# Reading a nanobody interface on a DUF3224 protein

The starting design is a 126-residue nanobody (VHH) that rests all three CDR loops against a DUF3224 domain-containing protein from the PVC group. Every structure and every effect on binding described here comes from computation, with nothing measured.

Target sequence, possibly a single domain of the protein: MRLTIEAEVTLTGVFMEKDQIILNYEGEIGKYGHVFFNHKLTPSDSQETKGSFTGFARTVLNDGGSIQGTLSGVWKRSGPNFRIHSLDDAIGIEDQNYVEITVDIITKNGSLKLFNLYEHW

Starting nanobody: DVQLVESGGGLVQAGGSLRVSCAASGRTSRIDAMGWFRQAPGKEREFVAAIIWIAGGTYYADSVKGRFTISRDSAKNTVYLQMNSLKPEDTAVYYCAAGRPIRVSWIGRPEEYEYWGQGTQVTVSS

A model of the two together, with the target as the first chain:
Amino acid sequence: MRLTIEAEVTLTGVFMEKDQIILNYEGEIGKYGHVFFNHKLTPSDSQETKGSFTGFARTVLNDGGSIQGTLSGVWKRSGPNFRIHSLDDAIGIEDQNYVEITVDIITKNGSLKLFNLYEHW
Amino acid sequence: DVQLVESGGGLVQAGGSLRVSCAASGRTSRIDAMGWFRQAPGKEREFVAAIIWIAGGTYYADSVKGRFTISRDSAKNTVYLQMNSLKPEDTAVYYCAAGRPIRVSWIGRPEEYEYWGQGTQVTVSS
């Protein structure tokens, strides 16, 4: 897999539900433009330090259009610092990506690395 | 495997306008951004403008903001640079470039662009 995009992302909301943690983000994600996305985290341990997630992404294009994507993967945390590994499927285009995110839920700053799964196909 | 062909350069009086275009062909899936750089004799190549191909976001060097507009026609795989209020300082060879910048903040770095056109001369007379 080849690194194709690096970006900074910002948490726009952290919602603590009884059985989920919901992280909402925005950022300028290379060719996808300005993207709003979320991760609905489900803990898989009693200390709520790791688990799985599902999520959704939506761009806002300059012409008013949108590109959407479905996100899924796993997460782990140490205190407020989360590491996220995502497989993303873009709807309507052929792109499928592996994405790594690190984010601090207190400062709300994060970083993203995006790798195209099929660079050489 | 990507070819870029510029057209539309020429001679124009100061204060005038000119539009250059660049058509891409080949493996356009290797293009995330297209843009324009320029080089005057004895100077380093400098960034002018770029457009993110899918998202349509546009980026400009400070020296051309408000005067130049980059746009695209995705059906023709073509990018355009509309240059208004031209100054003698805009005289240069204008190169079309295409690439896959890893960071948006690097969109003005020529090393992020893998494919380059032959260049088209723009001359602004005083």

Numbering runs sequentially along each chain and follows no antibody scheme. In CDR1, D32 forms a salt bridge with target K31. CDR2 gathers around the same lysine: I52 and I54 lie against it, A55 hydrogen-bonds to it backbone to backbone, and the G56 backbone bonds to target N62. In CDR3, I102 runs along the target strand from L3 to E6, R103 pairs with target E6, and R100 pairs with target E119. All substitutions are in the nanobody.

## CDR3 and the target's N-terminal strand

The first variant, R100Y, is strongly disfavored by the calculation. The arginine sits near the like charge of target R2, but it also supplies a salt bridge to E119, which neutral tyrosine cannot make. The variant has no reliable docked structure, so the lost ion pair is a plausible cause rather than a visible one.

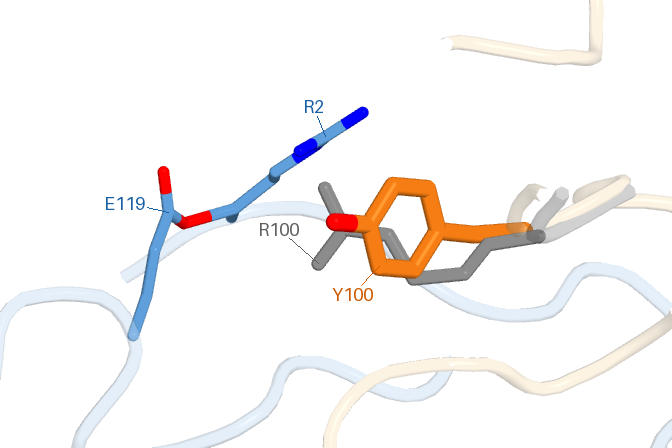
R100Y beside target R2 and E119, with the old side chain in gray, the new one in orange and target residues in blue. These views use one predicted model apiece and draw its polar contacts as dashes; the description keeps to bonds found in a majority of the models.

I102G scores far below the starting design. Isoleucine covers target L3, T4, I5 and E6 while its backbone hydrogen-bonds to that of E6. Glycine removes the side chain and makes the loop more flexible, either of which might explain why the nanobody can no longer be placed with confidence.

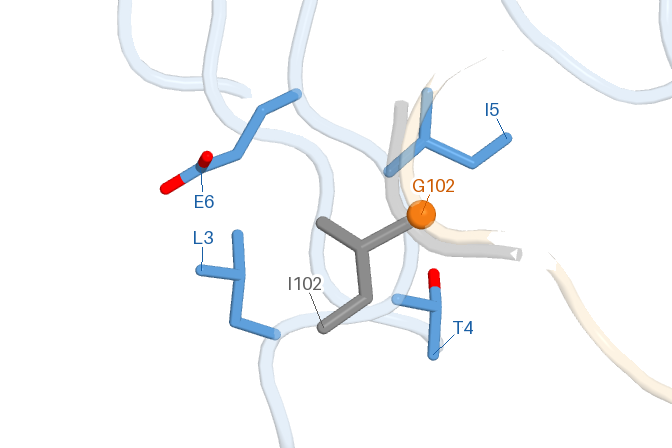
I102G with target L3, T4, I5 and E6.

## CDR1 at target K31

With D32Y, predicted affinity decreases. Tyrosine still lies against target K31, but the aspartate's salt bridge is gone. Contact alone apparently does not replace a negative charge beside this lysine.

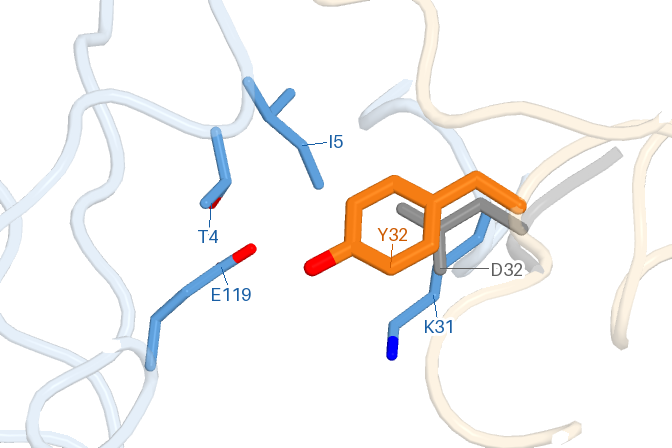
D32Y with target T4, I5, K31 and E119.

## CDR3 along the strand

I102N is predicted to bind worse than the starting design. Asparagine keeps the backbone bond to target E6, but its packing shrinks to T4, and a new contact between nanobody V104 and target G30 does not make up the difference. A small polar amide seems a poor cover for a stretch that includes the hydrophobic L3 and I5.

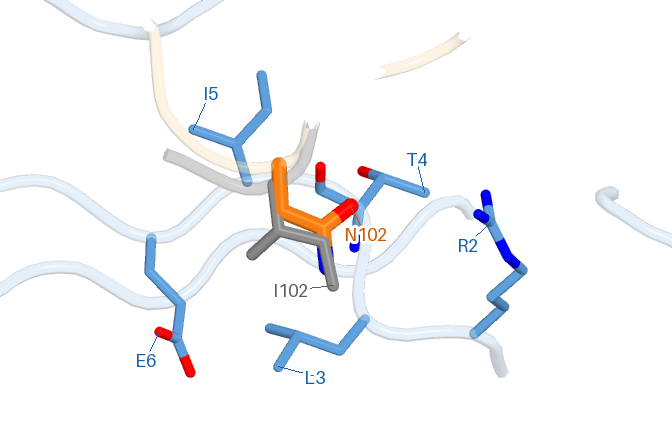
I102N with target R2, L3, T4, I5 and E6.

## CDR2 near target V60 to N62

G57Y is predicted to be advantageous and becomes the best design so far. Where glycine only grazes target N62, tyrosine packs against G33, L61 and N62 and hydrogen-bonds to the backbone of H34 and V60. The likely benefit is a ring that fills unused space while its hydroxyl reaches main-chain partners. Elsewhere, nanobody I54 picks up target Y32, and I102 loses contact with target L3.

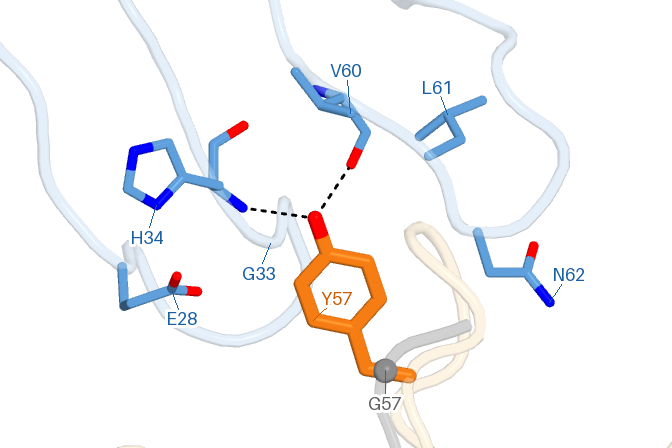
G57Y with target E28, G33, H34, V60, L61 and N62.

Y57K scores below the tyrosine design. Lysine finds a salt bridge with target E28 but gives up the ring's packing and hydrogen bonds. Nanobody I54 also leaves target Y32, and nanobody R30 loses both a salt bridge to target E119 and its proximity to the like-charged R2. An exposed ion pair competes with water, and here it appears to be worth less than what it replaces.

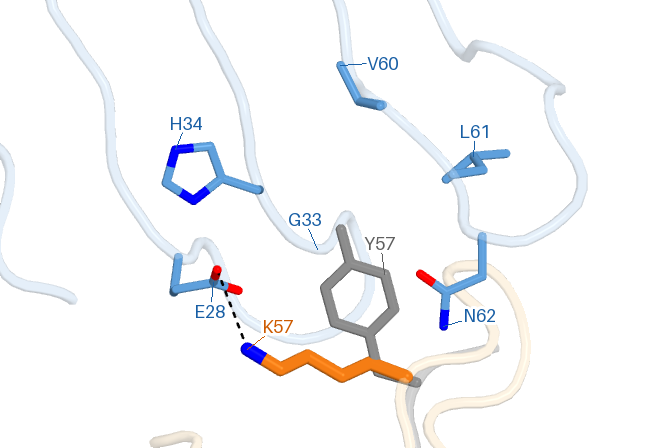
Y57K with target E28, G33, H34, V60, L61 and N62.

## Side-chain shape in CDR3 and CDR2

Predicted affinity increases with I102L, which is carried forward alongside Y57. In the best design so far, isoleucine packs only on target I5 and E6. Leucine extends that to L3 and T4 and preserves the backbone bond to E6. The two are isomers, so moving the branch farther from the backbone probably improves the fit. Nanobody R30 also ends up clear of target R2, which may ease some repulsion.

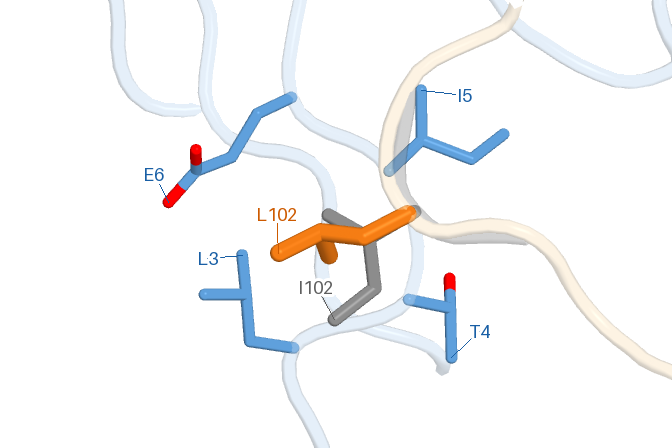
I102L with target L3, T4, I5 and E6.

W53T is favored by the calculation and joins Y57 and L102 in the best design so far. Tryptophan and threonine each make only glancing contact with target K31, so the contacts do not explain the gain.

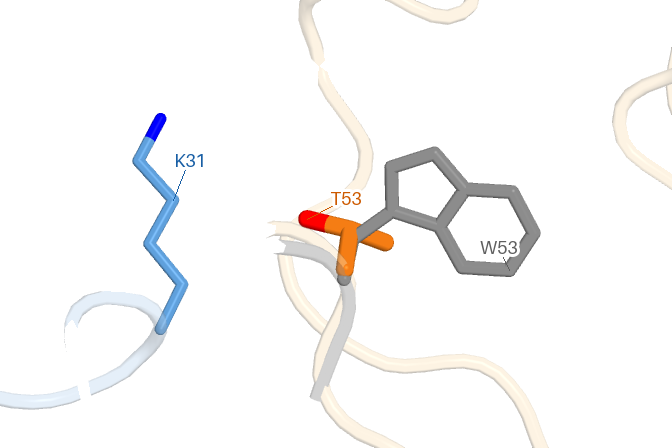
W53T with target K31.

## CDR1 between the strand and K31

On this updated background, D32Y scores below the best design so far. The ring now reaches target T4 and I5 as well as K31, yet it again forfeits the salt bridge. Even broader packing does not seem to pay for the missing charge.

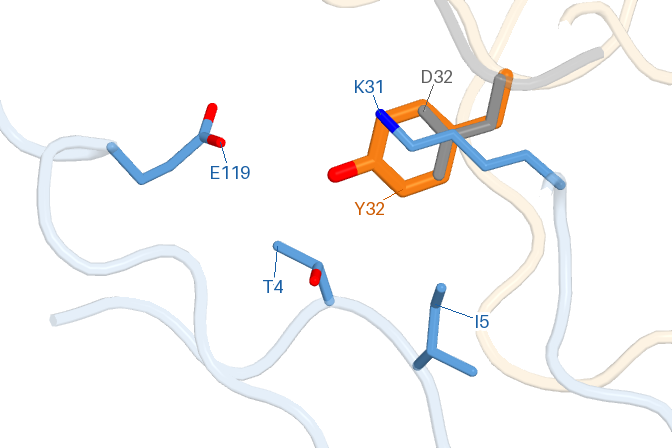
D32Y on the updated design, with target T4, I5, K31 and E119.

## CDR2 across target K31 to H34

The calculation disfavors Y57N. Tyrosine at this stage packs on target G33, V60 and N62 and bonds to the H34 and V60 backbone, whereas asparagine only brushes E28, G33 and N62. Nanobody A55 and G56 also lose their backbone hydrogen bonds to target N62, although I54 gains contact with target I67. Asparagine can form hydrogen bonds, but it is probably too short to make the ones tyrosine does.

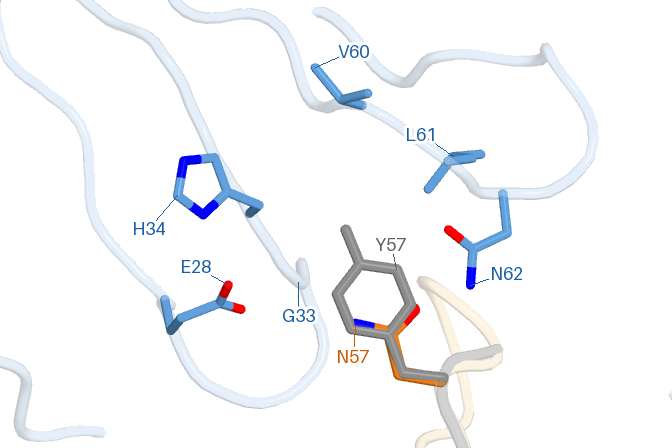
Y57N with target E28, G33, H34, V60, L61 and N62.

Y57S is predicted to be severely damaging. Serine offers a hydroxyl without the ring that positions it, and is left just skimming target N62. Nanobody V104 gains target G30, but I54 and A55 both come off target Y32, suggesting that the residue at 57 also helps seat the rest of CDR2.

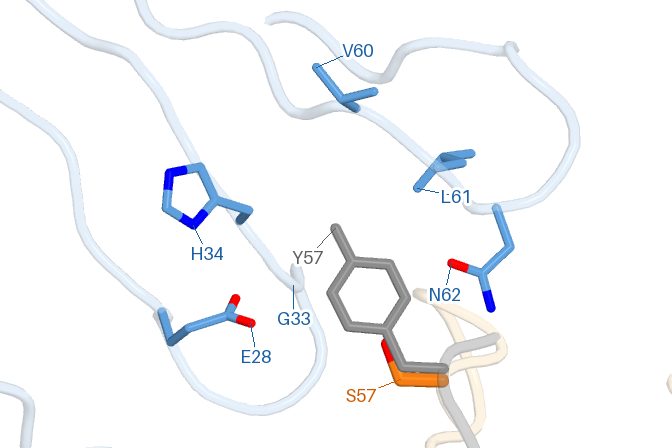
Y57S with target E28, G33, H34, V60, L61 and N62.

For I54Q, predicted affinity decreases. Isoleucine touches both target K31 and target Y32, while glutamine retains only the lysine. An aromatic ring and the carbon chain of a lysine make a largely nonpolar surface, which likely suits a branched hydrocarbon better than an amide.

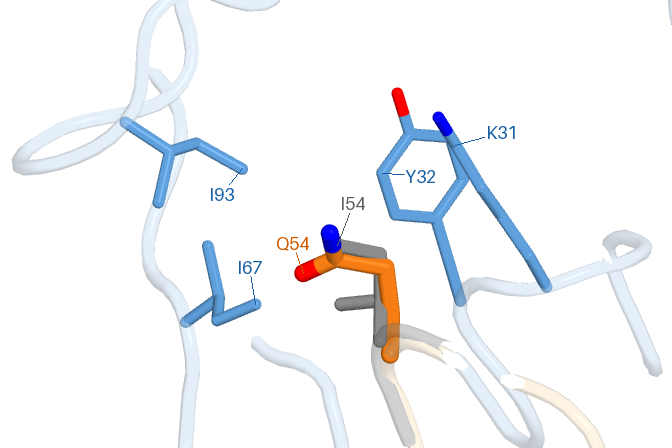
I54Q with target K31, Y32, I67 and I93.

## CDR1 and the target's charged side chains

D32I is predicted to bind much worse than the best design so far. Isoleucine stays against target K31 without forming a salt bridge, and nanobody R30 gains packing on target E119. As with tyrosine, the lost charge is the likely problem, though the contacts do not show why this drop is larger.

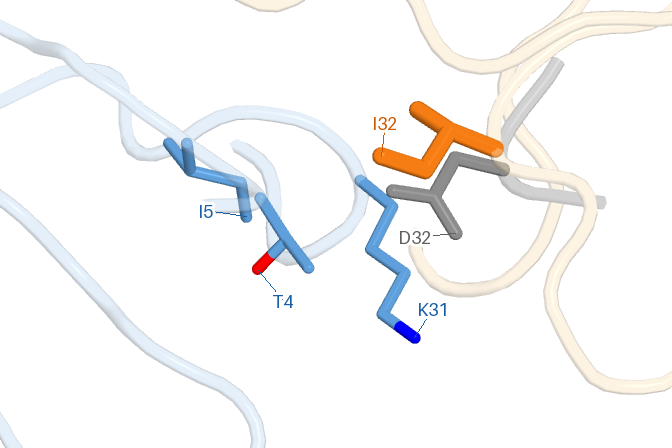
D32I with target T4, I5 and K31.

R30S is predicted to be tolerated, scoring about level with the best design so far, and the arginine stays. By now it has only marginal contact with target E119, and serine has no consistent partner, so there seems to be little to lose.

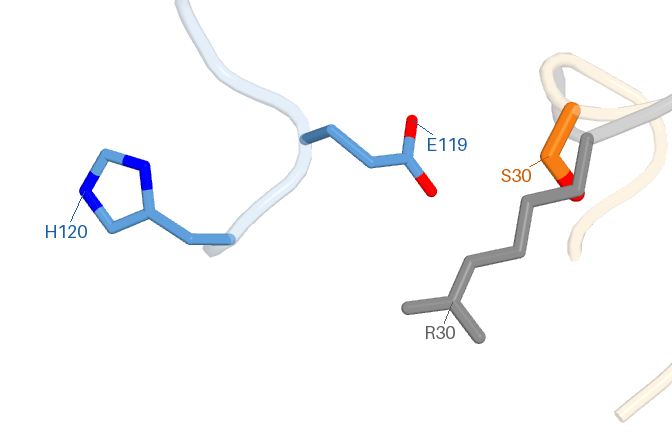
R30S with target E119 and H120.

## The nonpolar and aromatic contacts of CDR2

I54D scores far below the best design so far. Aspartate might look like a partner for target K31, but it hardly touches the lysine and abandons target Y32. The disruption spreads: nanobody D32 loses its salt bridge, and A55 loses both its backbone bond to K31 and its packing on target Y32. Nanobody V104 does gain target G30. A short charged group on this nonpolar surface, near the acid already serving K31, plausibly unsettles the whole cluster.

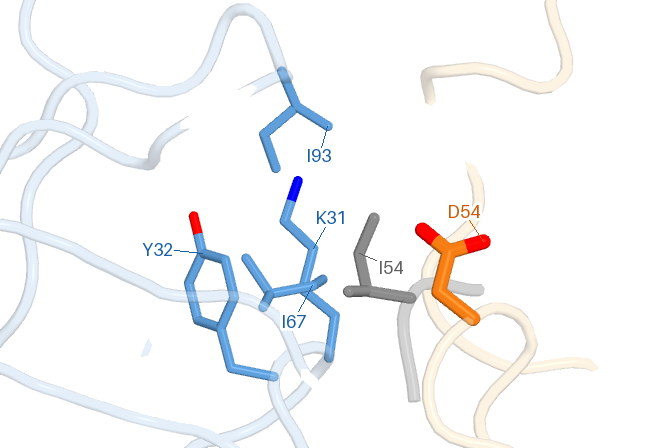
I54D with target K31, Y32, I67 and I93.

Y57F is disfavored by the calculation. Phenylalanine still packs well, against target V60, L61 and N62, but it loses G33 and the hydrogen bonds to the H34 and V60 backbone. Because only the hydroxyl is removed, this comparison suggests that tyrosine contributes more than bulk.

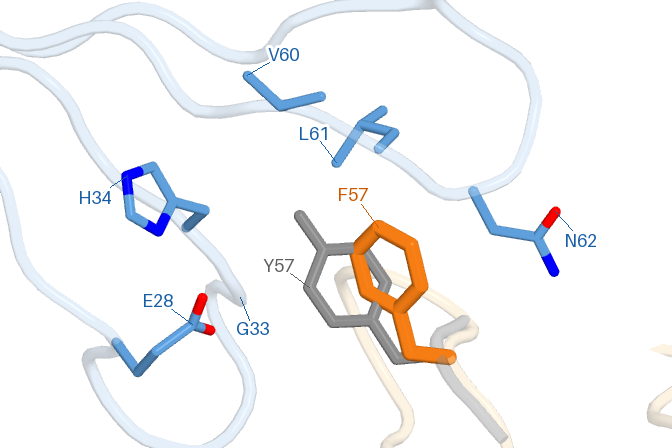
Y57F with target E28, G33, H34, V60, L61 and N62.

## The assembled interface

The best design overall carries W53T, G57Y and I102L. It scores far above the starting design, and its interface is modelled with confidence.

Final nanobody: DVQLVESGGGLVQAGGSLRVSCAASGRTSRIDAMGWFRQAPGKEREFVAAIITIAGYTYYADSVKGRFTISRDSAKNTVYLQMNSLKPEDTAVYYCAAGRPLRVSWIGRPEEYEYWGQGTQVTVSS

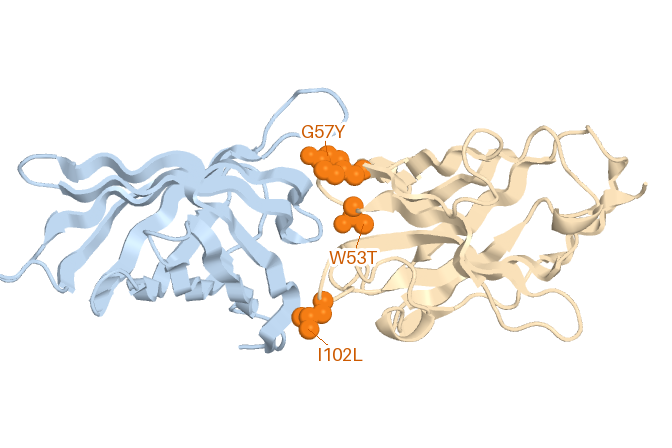
The whole final complex, with the target in pale blue, the nanobody in pale orange and the side chains that differ from the start as orange spheres.

## What the predictions favor against this target

Around target K31, the predictions favor an aspartate at nanobody position 32 for the charge and an isoleucine at 54 to cover the lysine and target Y32. Neutral bulk at 32 and polar or acidic residues at 54 are best avoided. At 57 they favor tyrosine, whose ring and hydroxyl together engage the target around G33, H34, V60 and N62. Smaller residues, lysine and phenylalanine all score below it.

Along target L3 to E6, position 102 calls for an aliphatic side chain, with leucine ahead of isoleucine and both ahead of asparagine or glycine. Arginine at 100 is worth keeping opposite target E119, although only tyrosine is tested against it. Nanobody I52, A55, G56 and R103 also contact the target in the model but are never varied. At the margins, threonine is favored over tryptophan at 53 for no evident reason, and arginine and serine score about equally at 30.